# Changes to a nanobody against a DUF1488 protein

Target, a DUF1488 domain-containing protein from Caulifigura coniformis: MRIGMLPLEKQVVFHRDERWIEKDQAMGVTVEVAGRRVTCLVSEDVLKTHFGSLRIGRFQAFRENRQQIEEVIARKIQPGETALQLGLTDFEDSADFIPWER

Starting nanobody (VHH), numbered sequentially along the chain: QVQLQESGGGLVQSGGSLRLSCAASRNILDFVVMGWYRQAPGNQRELVASIFSDGSTLYVDSVKGRFTISRDIAENTVYLQMNSLNPEDTAVYYCKGQLFERGPLKRYWGKGTQVTVSS

Predicted starting complex, target first:
Amino acid sequence: MRIGMLPLEKQVVFHRDERWIEKDQAMGVTVEVAGRRVTCLVSEDVLKTHFGSLRIGRFQAFRENRQQIEEVIARKIQPGETALQLGLTDFEDSADFIPWER
Amino acid sequence: QVQLQESGGGLVQSGGSLRLSCAASRNILDFVVMGWYRQAPGNQRELVASIFSDGSTLYVDSVKGRFTISRDIAENTVYLQMNSLNPEDTAVYYCKGQLFERGPLKRYWGKGTQVTVSS
């Protein structure tokens, strides 16, 4: 079971309530941290730059990449926050990067 | 198969300019987005600038007003003009391209070109 491998002080529950928030130009989703609800915003710039939303649309880009987005949220979210905004720099450690050094 | 080849890196004094080129092995309009990233030793790779298939651009705040991304569609090449360079711009610069290929989004990286800015 993978739950026992997570840091004990940072357990999160992801909701499947993604919605476009026009005033923030971002996809909003609810995440619970220690029983408190946090609204997480994934900007349009992230969806365009990292997940191909100009071709497949913002909802499909989010949903097809949900696991990666949730992993970033889990890494960044703090228990005392009521909102979290994710920008371009939050997604720069993509698993598809191949280092050049040797 | 997609290949991206960066060129134009080198050593430059603070305040100087460089122009990076990224030559693609296929039509650059096939990419949903192409862009430049950089990675300094000990740091995470970070986005610098993007150009989308419709020609619109996006810059991170640290380079706005100093760097310009552009393209030459006939030559299948994306450029990064870097002006007013400072030592904090020292990094390996990577070209990235993304396109849909047989369903899923595919991401391609160049091998990188070193930019070193001396004081």

The site on the target took in a largely helical stretch from Asp45 to Ile56, the helical residues Leu88 and Thr89, and a loop running from Glu92 to Arg102. All structures and effects on binding here are computed estimates, presumably sensible but not measured. The starting nanobody could not be placed on the target with confidence.

Round 1. F100V/L105K, both in CDR3, was predicted to bind worse than the start and was dropped. The pair shrank an aromatic side chain and put a charge in place of a hydrophobic one. Neither design had a reliable pose, so contacts could not explain the difference.

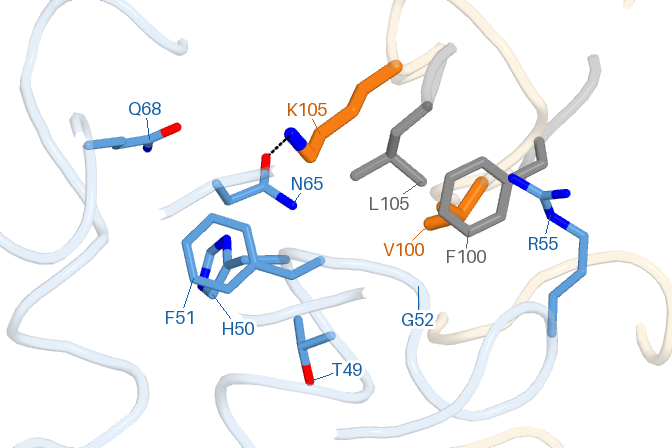
F100V/L105K near target Phe51, Gly52 and Arg55, with the old binder laid onto the new pose, old side chains in gray, new ones in orange and target residues in blue. Here and below, any dashes link polar atoms that lie close in one sampled model; the text goes by what most predictions agree on, which may be fewer bonds.

Round 2. F52L/Q98S was predicted to bind better and became the best design so far. The nanobody now had a credible pose, in which Leu52 of CDR2 lay against target Lys48 and Leu54, while Ser98 of CDR3 made no consistent contact. Leucine may fit the lysine's hydrocarbon stem and the target leucine better than a rigid ring does. However, the changes came together, and Ser98 could have helped by shaping its loop.

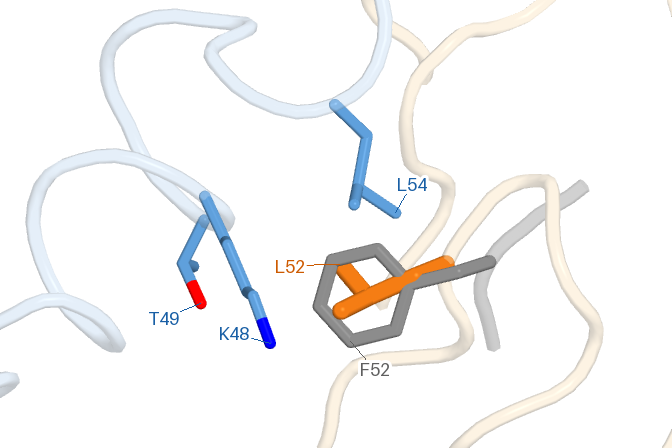
F52L with target Lys48, Thr49 and Leu54.

Round 3. With L58K in CDR2, the nanobody was predicted to bind worse, and Leu58 was retained. The leucine had rested against target Asp45 and Leu88, whereas the variant had no dependable pose. Lysine might have been expected to pair with the aspartate, but hydrophobic packing against Leu88 apparently mattered more.

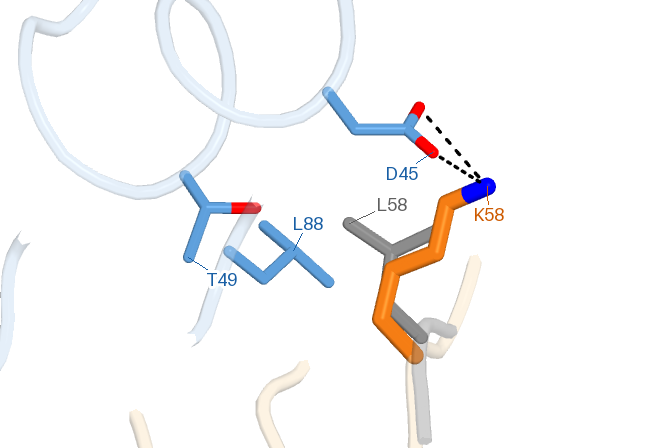
L58K with target Asp45, Thr49 and Leu88.

Round 4. F100P was predicted to bind much worse and was discarded. Phe100 of CDR3 had covered target Gly52, Arg55 and Ile56, and with proline the pose became uncertain. Glycine leaves room for a flat ring to lie close to the target backbone. Proline probably could not fill that space, and may also have bent the loop.

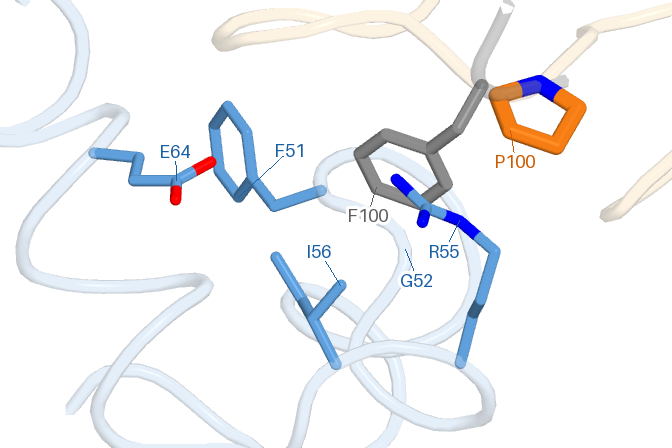
F100P with target Gly52, Arg55 and Ile56.

Round 5. The CDR2 change S50Q was also predicted to bind much worse, so serine stayed. Ser50 had only grazed target Thr49, yet glutamine left the nanobody without a reliable placement. The space there was probably too tight for a long polar side chain.

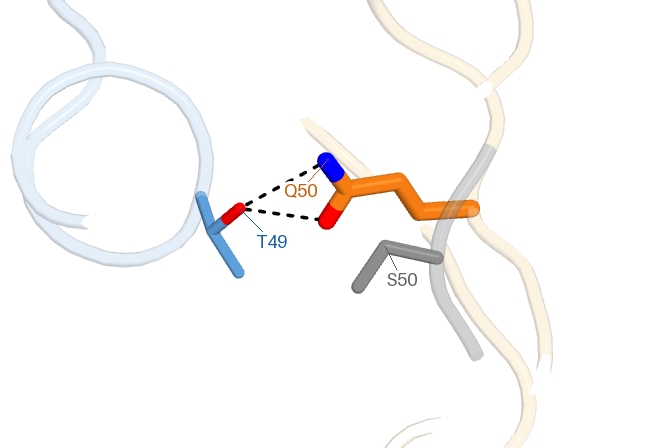
S50Q with target Thr49.

Round 6. F100Y was predicted to bind about as well as the best design so far, and Phe100 was kept. Tyrosine still touched target Ile56, traded Gly52 and Arg55 for packing on Phe51, and hydrogen-bonded to Asn65 and the Phe51 backbone. Further hydrogen bonds joined the backbones of binder Phe31 and Leu105 to target Arg55 and Asn65, respectively, and binder Arg107 to target Gln68. Meanwhile, binder Leu47 left target Leu88, and target Asp93 lost its salt bridge with Lys96 and its packing with Trp109. The new bonds seemed to be offset by these losses in the nanobody's other contacts.

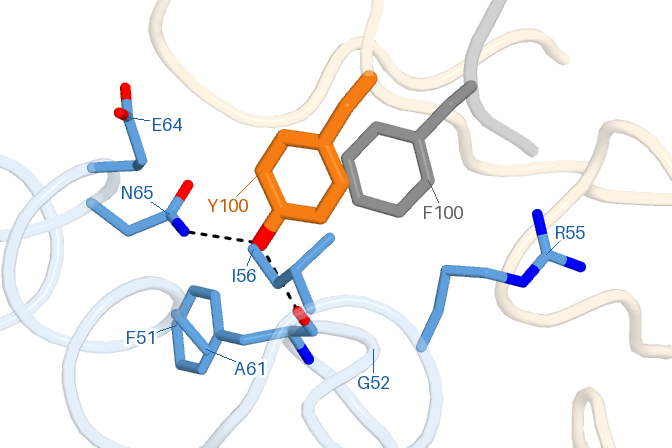
F100Y with target Phe51, Gly52, Arg55, Ile56 and Asn65.

Round 7. S50Q/Y108W was predicted to bind much worse and was not carried forward. Ser50 had been just within reach of target Thr49, Tyr108 of CDR3 had made no regular contact, and the variant could not be placed confidently. S50Q alone had done the same in round 5, so little could be learned about tryptophan except that it offered no rescue.

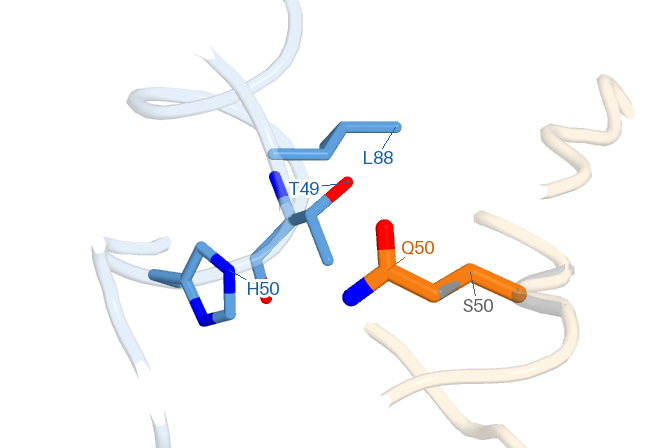
S50Q near target Thr49, His50 and Leu88, with the variant laid onto the earlier design's pose.

Round 8. S50P/L58Y left predicted binding about the same, and neither change was adopted. Pro50 packed against target Thr49, which serine had only brushed, and Tyr58 took over leucine's contacts with Asp45 and Leu88. Binder Arg107 gained a salt bridge to target Asp96 and binder Lys111 reached target Trp100, while binder Val33 lost touch with Thr49. Both new side chains seemed to be accommodated, though their separate effects were unknown.

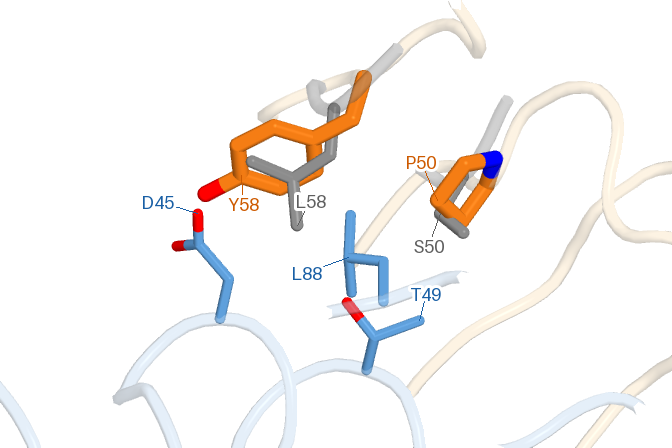
S50P/L58Y with target Asp45, Thr49 and Leu88.

Round 9. K106E in CDR3 was predicted to bind better, giving a new best design so far. Neither lysine nor glutamate touched the target consistently, so contacts did not explain the gain. Reversing the charge may have favored a useful loop shape.

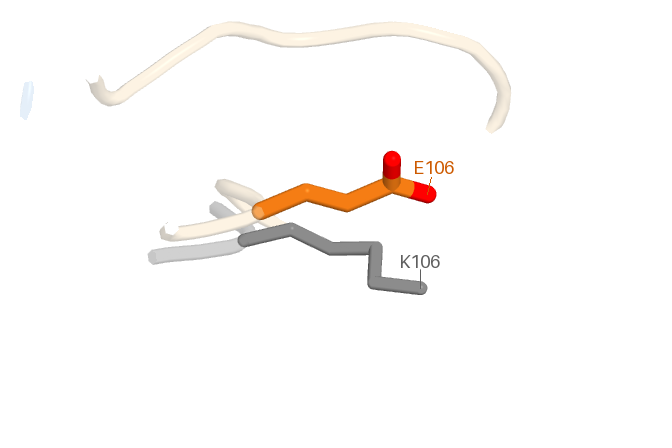
K106E, with no target residue close enough to draw.

Round 10. The pair L52Y/L105I was predicted to bind much worse and was set aside. Binder Leu52 had packed against target Lys48 and Leu54, and binder Leu105 against Phe51, but the variant had no trustworthy pose. Tyrosine may have been too bulky, or isoleucine's branch near the backbone may have fitted poorly. The round could not separate these possibilities.

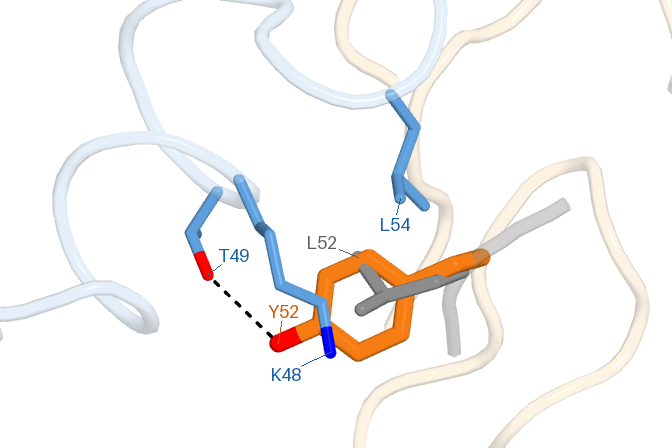
L52Y with target Lys48, Thr49 and Leu54.

Round 11. L58M/R107T was likewise predicted to bind much worse and was dropped. Leu58 had contacted target Asp45 and Leu88, and Arg107 of CDR3 had hydrogen-bonded to the backbone of His50. No reliable pose remained. Methionine preserves hydrophobic character, whereas threonine lacks arginine's reach, which made R107T the likelier cause, though neither was tested alone.

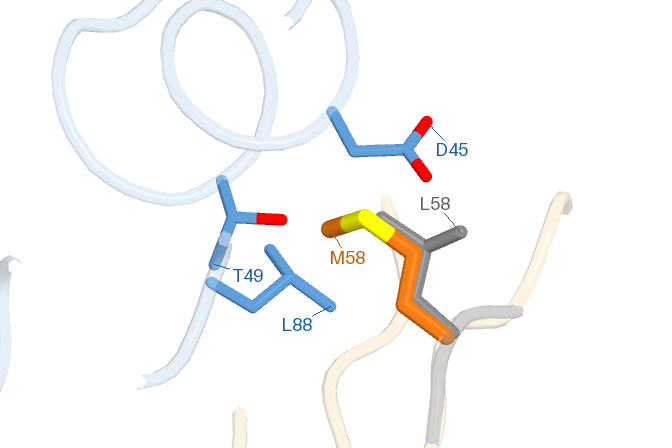
L58M near target Asp45, Thr49 and Leu88, with the variant laid onto the earlier design's pose.

Round 12. Carrying L105N, the nanobody was predicted to bind much worse, and leucine stayed. Leu105 had leaned on target Phe51, and with asparagine the placement became uncertain. The amide is close to leucine in size but polar, which suggested that this spot needed a hydrophobic partner.

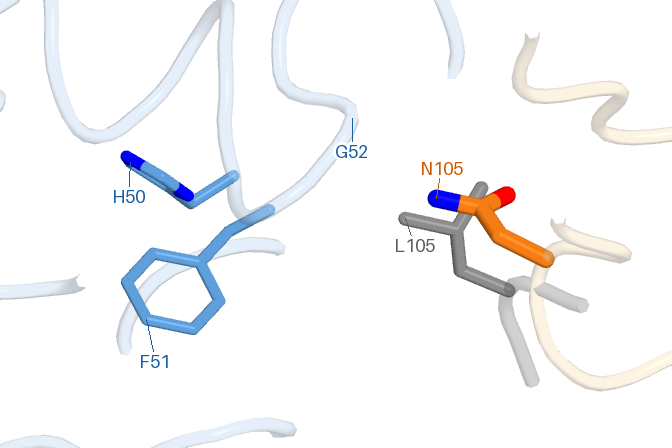
L105N with target His50, Phe51 and Gly52.

Round 13. V33L in CDR1 was predicted to bind much worse and was not kept. Val33 had sat against target Thr49, and the leucine variant lacked a convincing pose. Both side chains are hydrophobic, so the likely issue was size or shape, with crowding near Thr49 as suspected for glutamine at binder position 50.

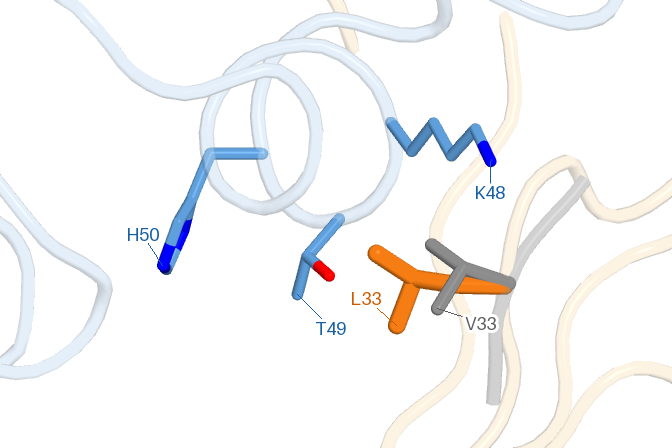
V33L with target Lys48, Thr49 and His50.

Round 14. L52Q/L105N was predicted to bind much worse, so both leucines remained. Polar amides replaced the side chains that had packed against target Lys48, Leu54 and Phe51, and the pose was no longer dependable. L105N alone had been enough for this in round 12, leaving the effect of Gln52 unresolved.

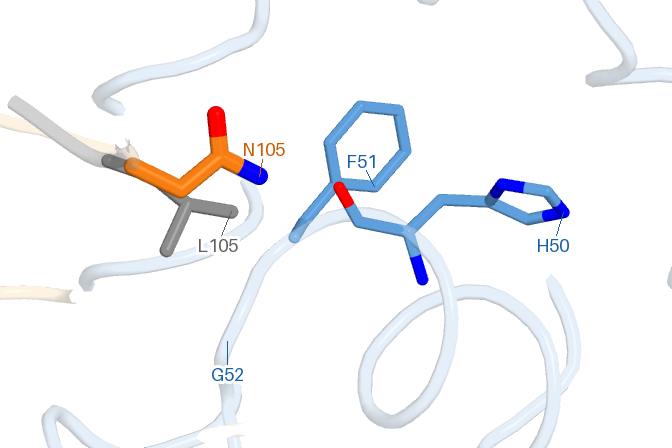
L105N near target His50, Phe51 and Gly52, with the variant laid onto the earlier design's pose.

Round 15. R107P was predicted to bind much worse and was discarded. Arginine had hydrogen-bonded to the backbone of target His50, while the proline variant could not be placed reliably. Proline has no hydrogen-bond donor and restricts the backbone, and either property could have upset CDR3.

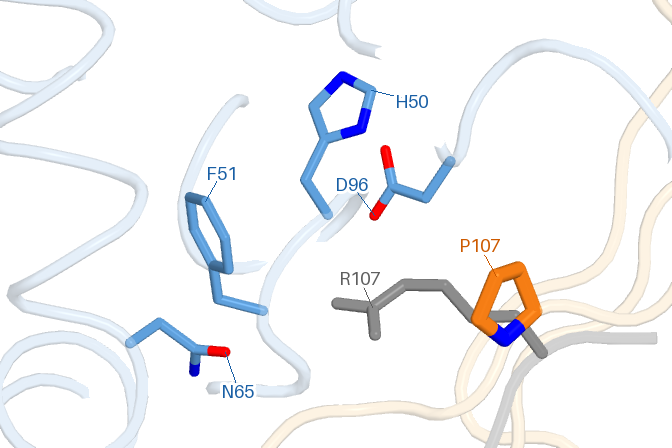
R107P with target His50, Phe51, Asn65 and Asp96.

Round 16. With R107N, the design was predicted to bind worse, and Arg107 was retained. A pose survived, but asparagine only skimmed target Asp93 and Phe97, and the bond to the His50 backbone was gone. Asparagine can donate hydrogen bonds, so arginine's length, and perhaps its charge, seemed to matter.

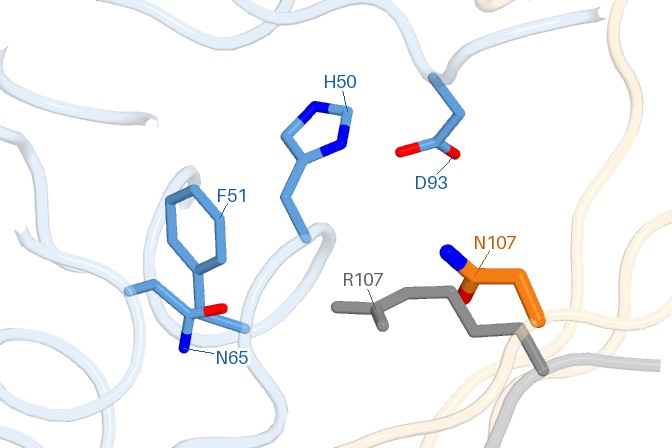
R107N with target His50, Phe51, Asn65 and Asp93.

Round 17. S50P on its own was predicted to bind better and was kept. Serine's marginal contact with target Thr49 gave way to packing by proline, whose compact ring probably filled a space too small for glutamine. The same change had brought no gain in round 8, but there it came with L58Y and without K106E, and either difference could have mattered.

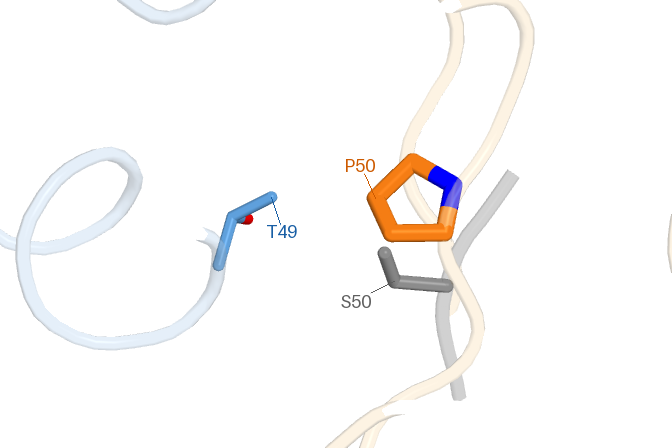
S50P with target Thr49.

The best design overall carried S50P/F52L/Q98S/K106E. It was predicted to bind much better than the start, although confidence in its modelled interface was only moderate.

Final sequence: QVQLQESGGGLVQSGGSLRLSCAASRNILDFVVMGWYRQAPGNQRELVAPILSDGSTLYVDSVKGRFTISRDIAENTVYLQMNSLNPEDTAVYYCKGSLFERGPLERYWGKGTQVTVSS

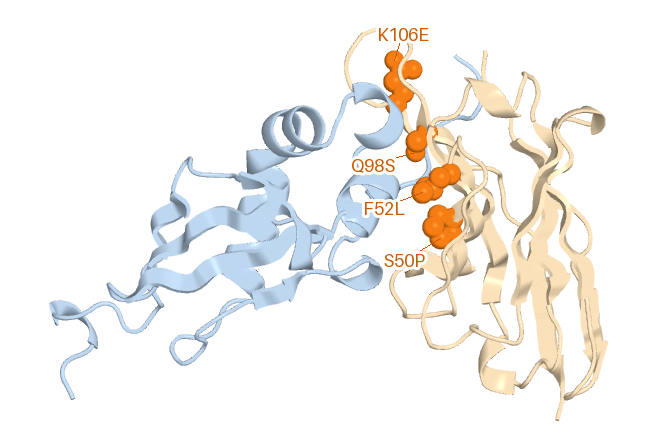
The final complex, with the target in pale blue, the binder in pale orange and side chains that differ from the start as orange spheres.

The predictions favored close, mostly hydrophobic packing along the target's Asp45 to Ile56 stretch. In CDR2, this meant a compact proline at 50 against Thr49, leucine at 52 against Lys48 and Leu54, and leucine at 58 against Asp45 and Leu88, with tyrosine at 58 tolerated alongside Pro50. In CDR3, they favored an aromatic ring at 100 near Ile56, leucine at 105 against Phe51, and arginine at 107 to reach the His50 backbone. Glutamate was preferred to lysine at 106, without a steady contact.

Positions never varied alone supported the rest of the modelled interface. Target Asp93 took a salt bridge from binder Lys96, a hydrogen bond from Tyr37 and packing from Trp109. Binder Leu47 and Val60 covered target Leu88 and Thr89, while binder Gln3, Lys111 and Tyr108 met the target's tail at Trp100 and Arg102.

The predictions argued against longer side chains near Thr49 (leucine at 33 or glutamine at 50), lysine at 58, asparagine at 105, proline at 100 and shorter replacements for Arg107.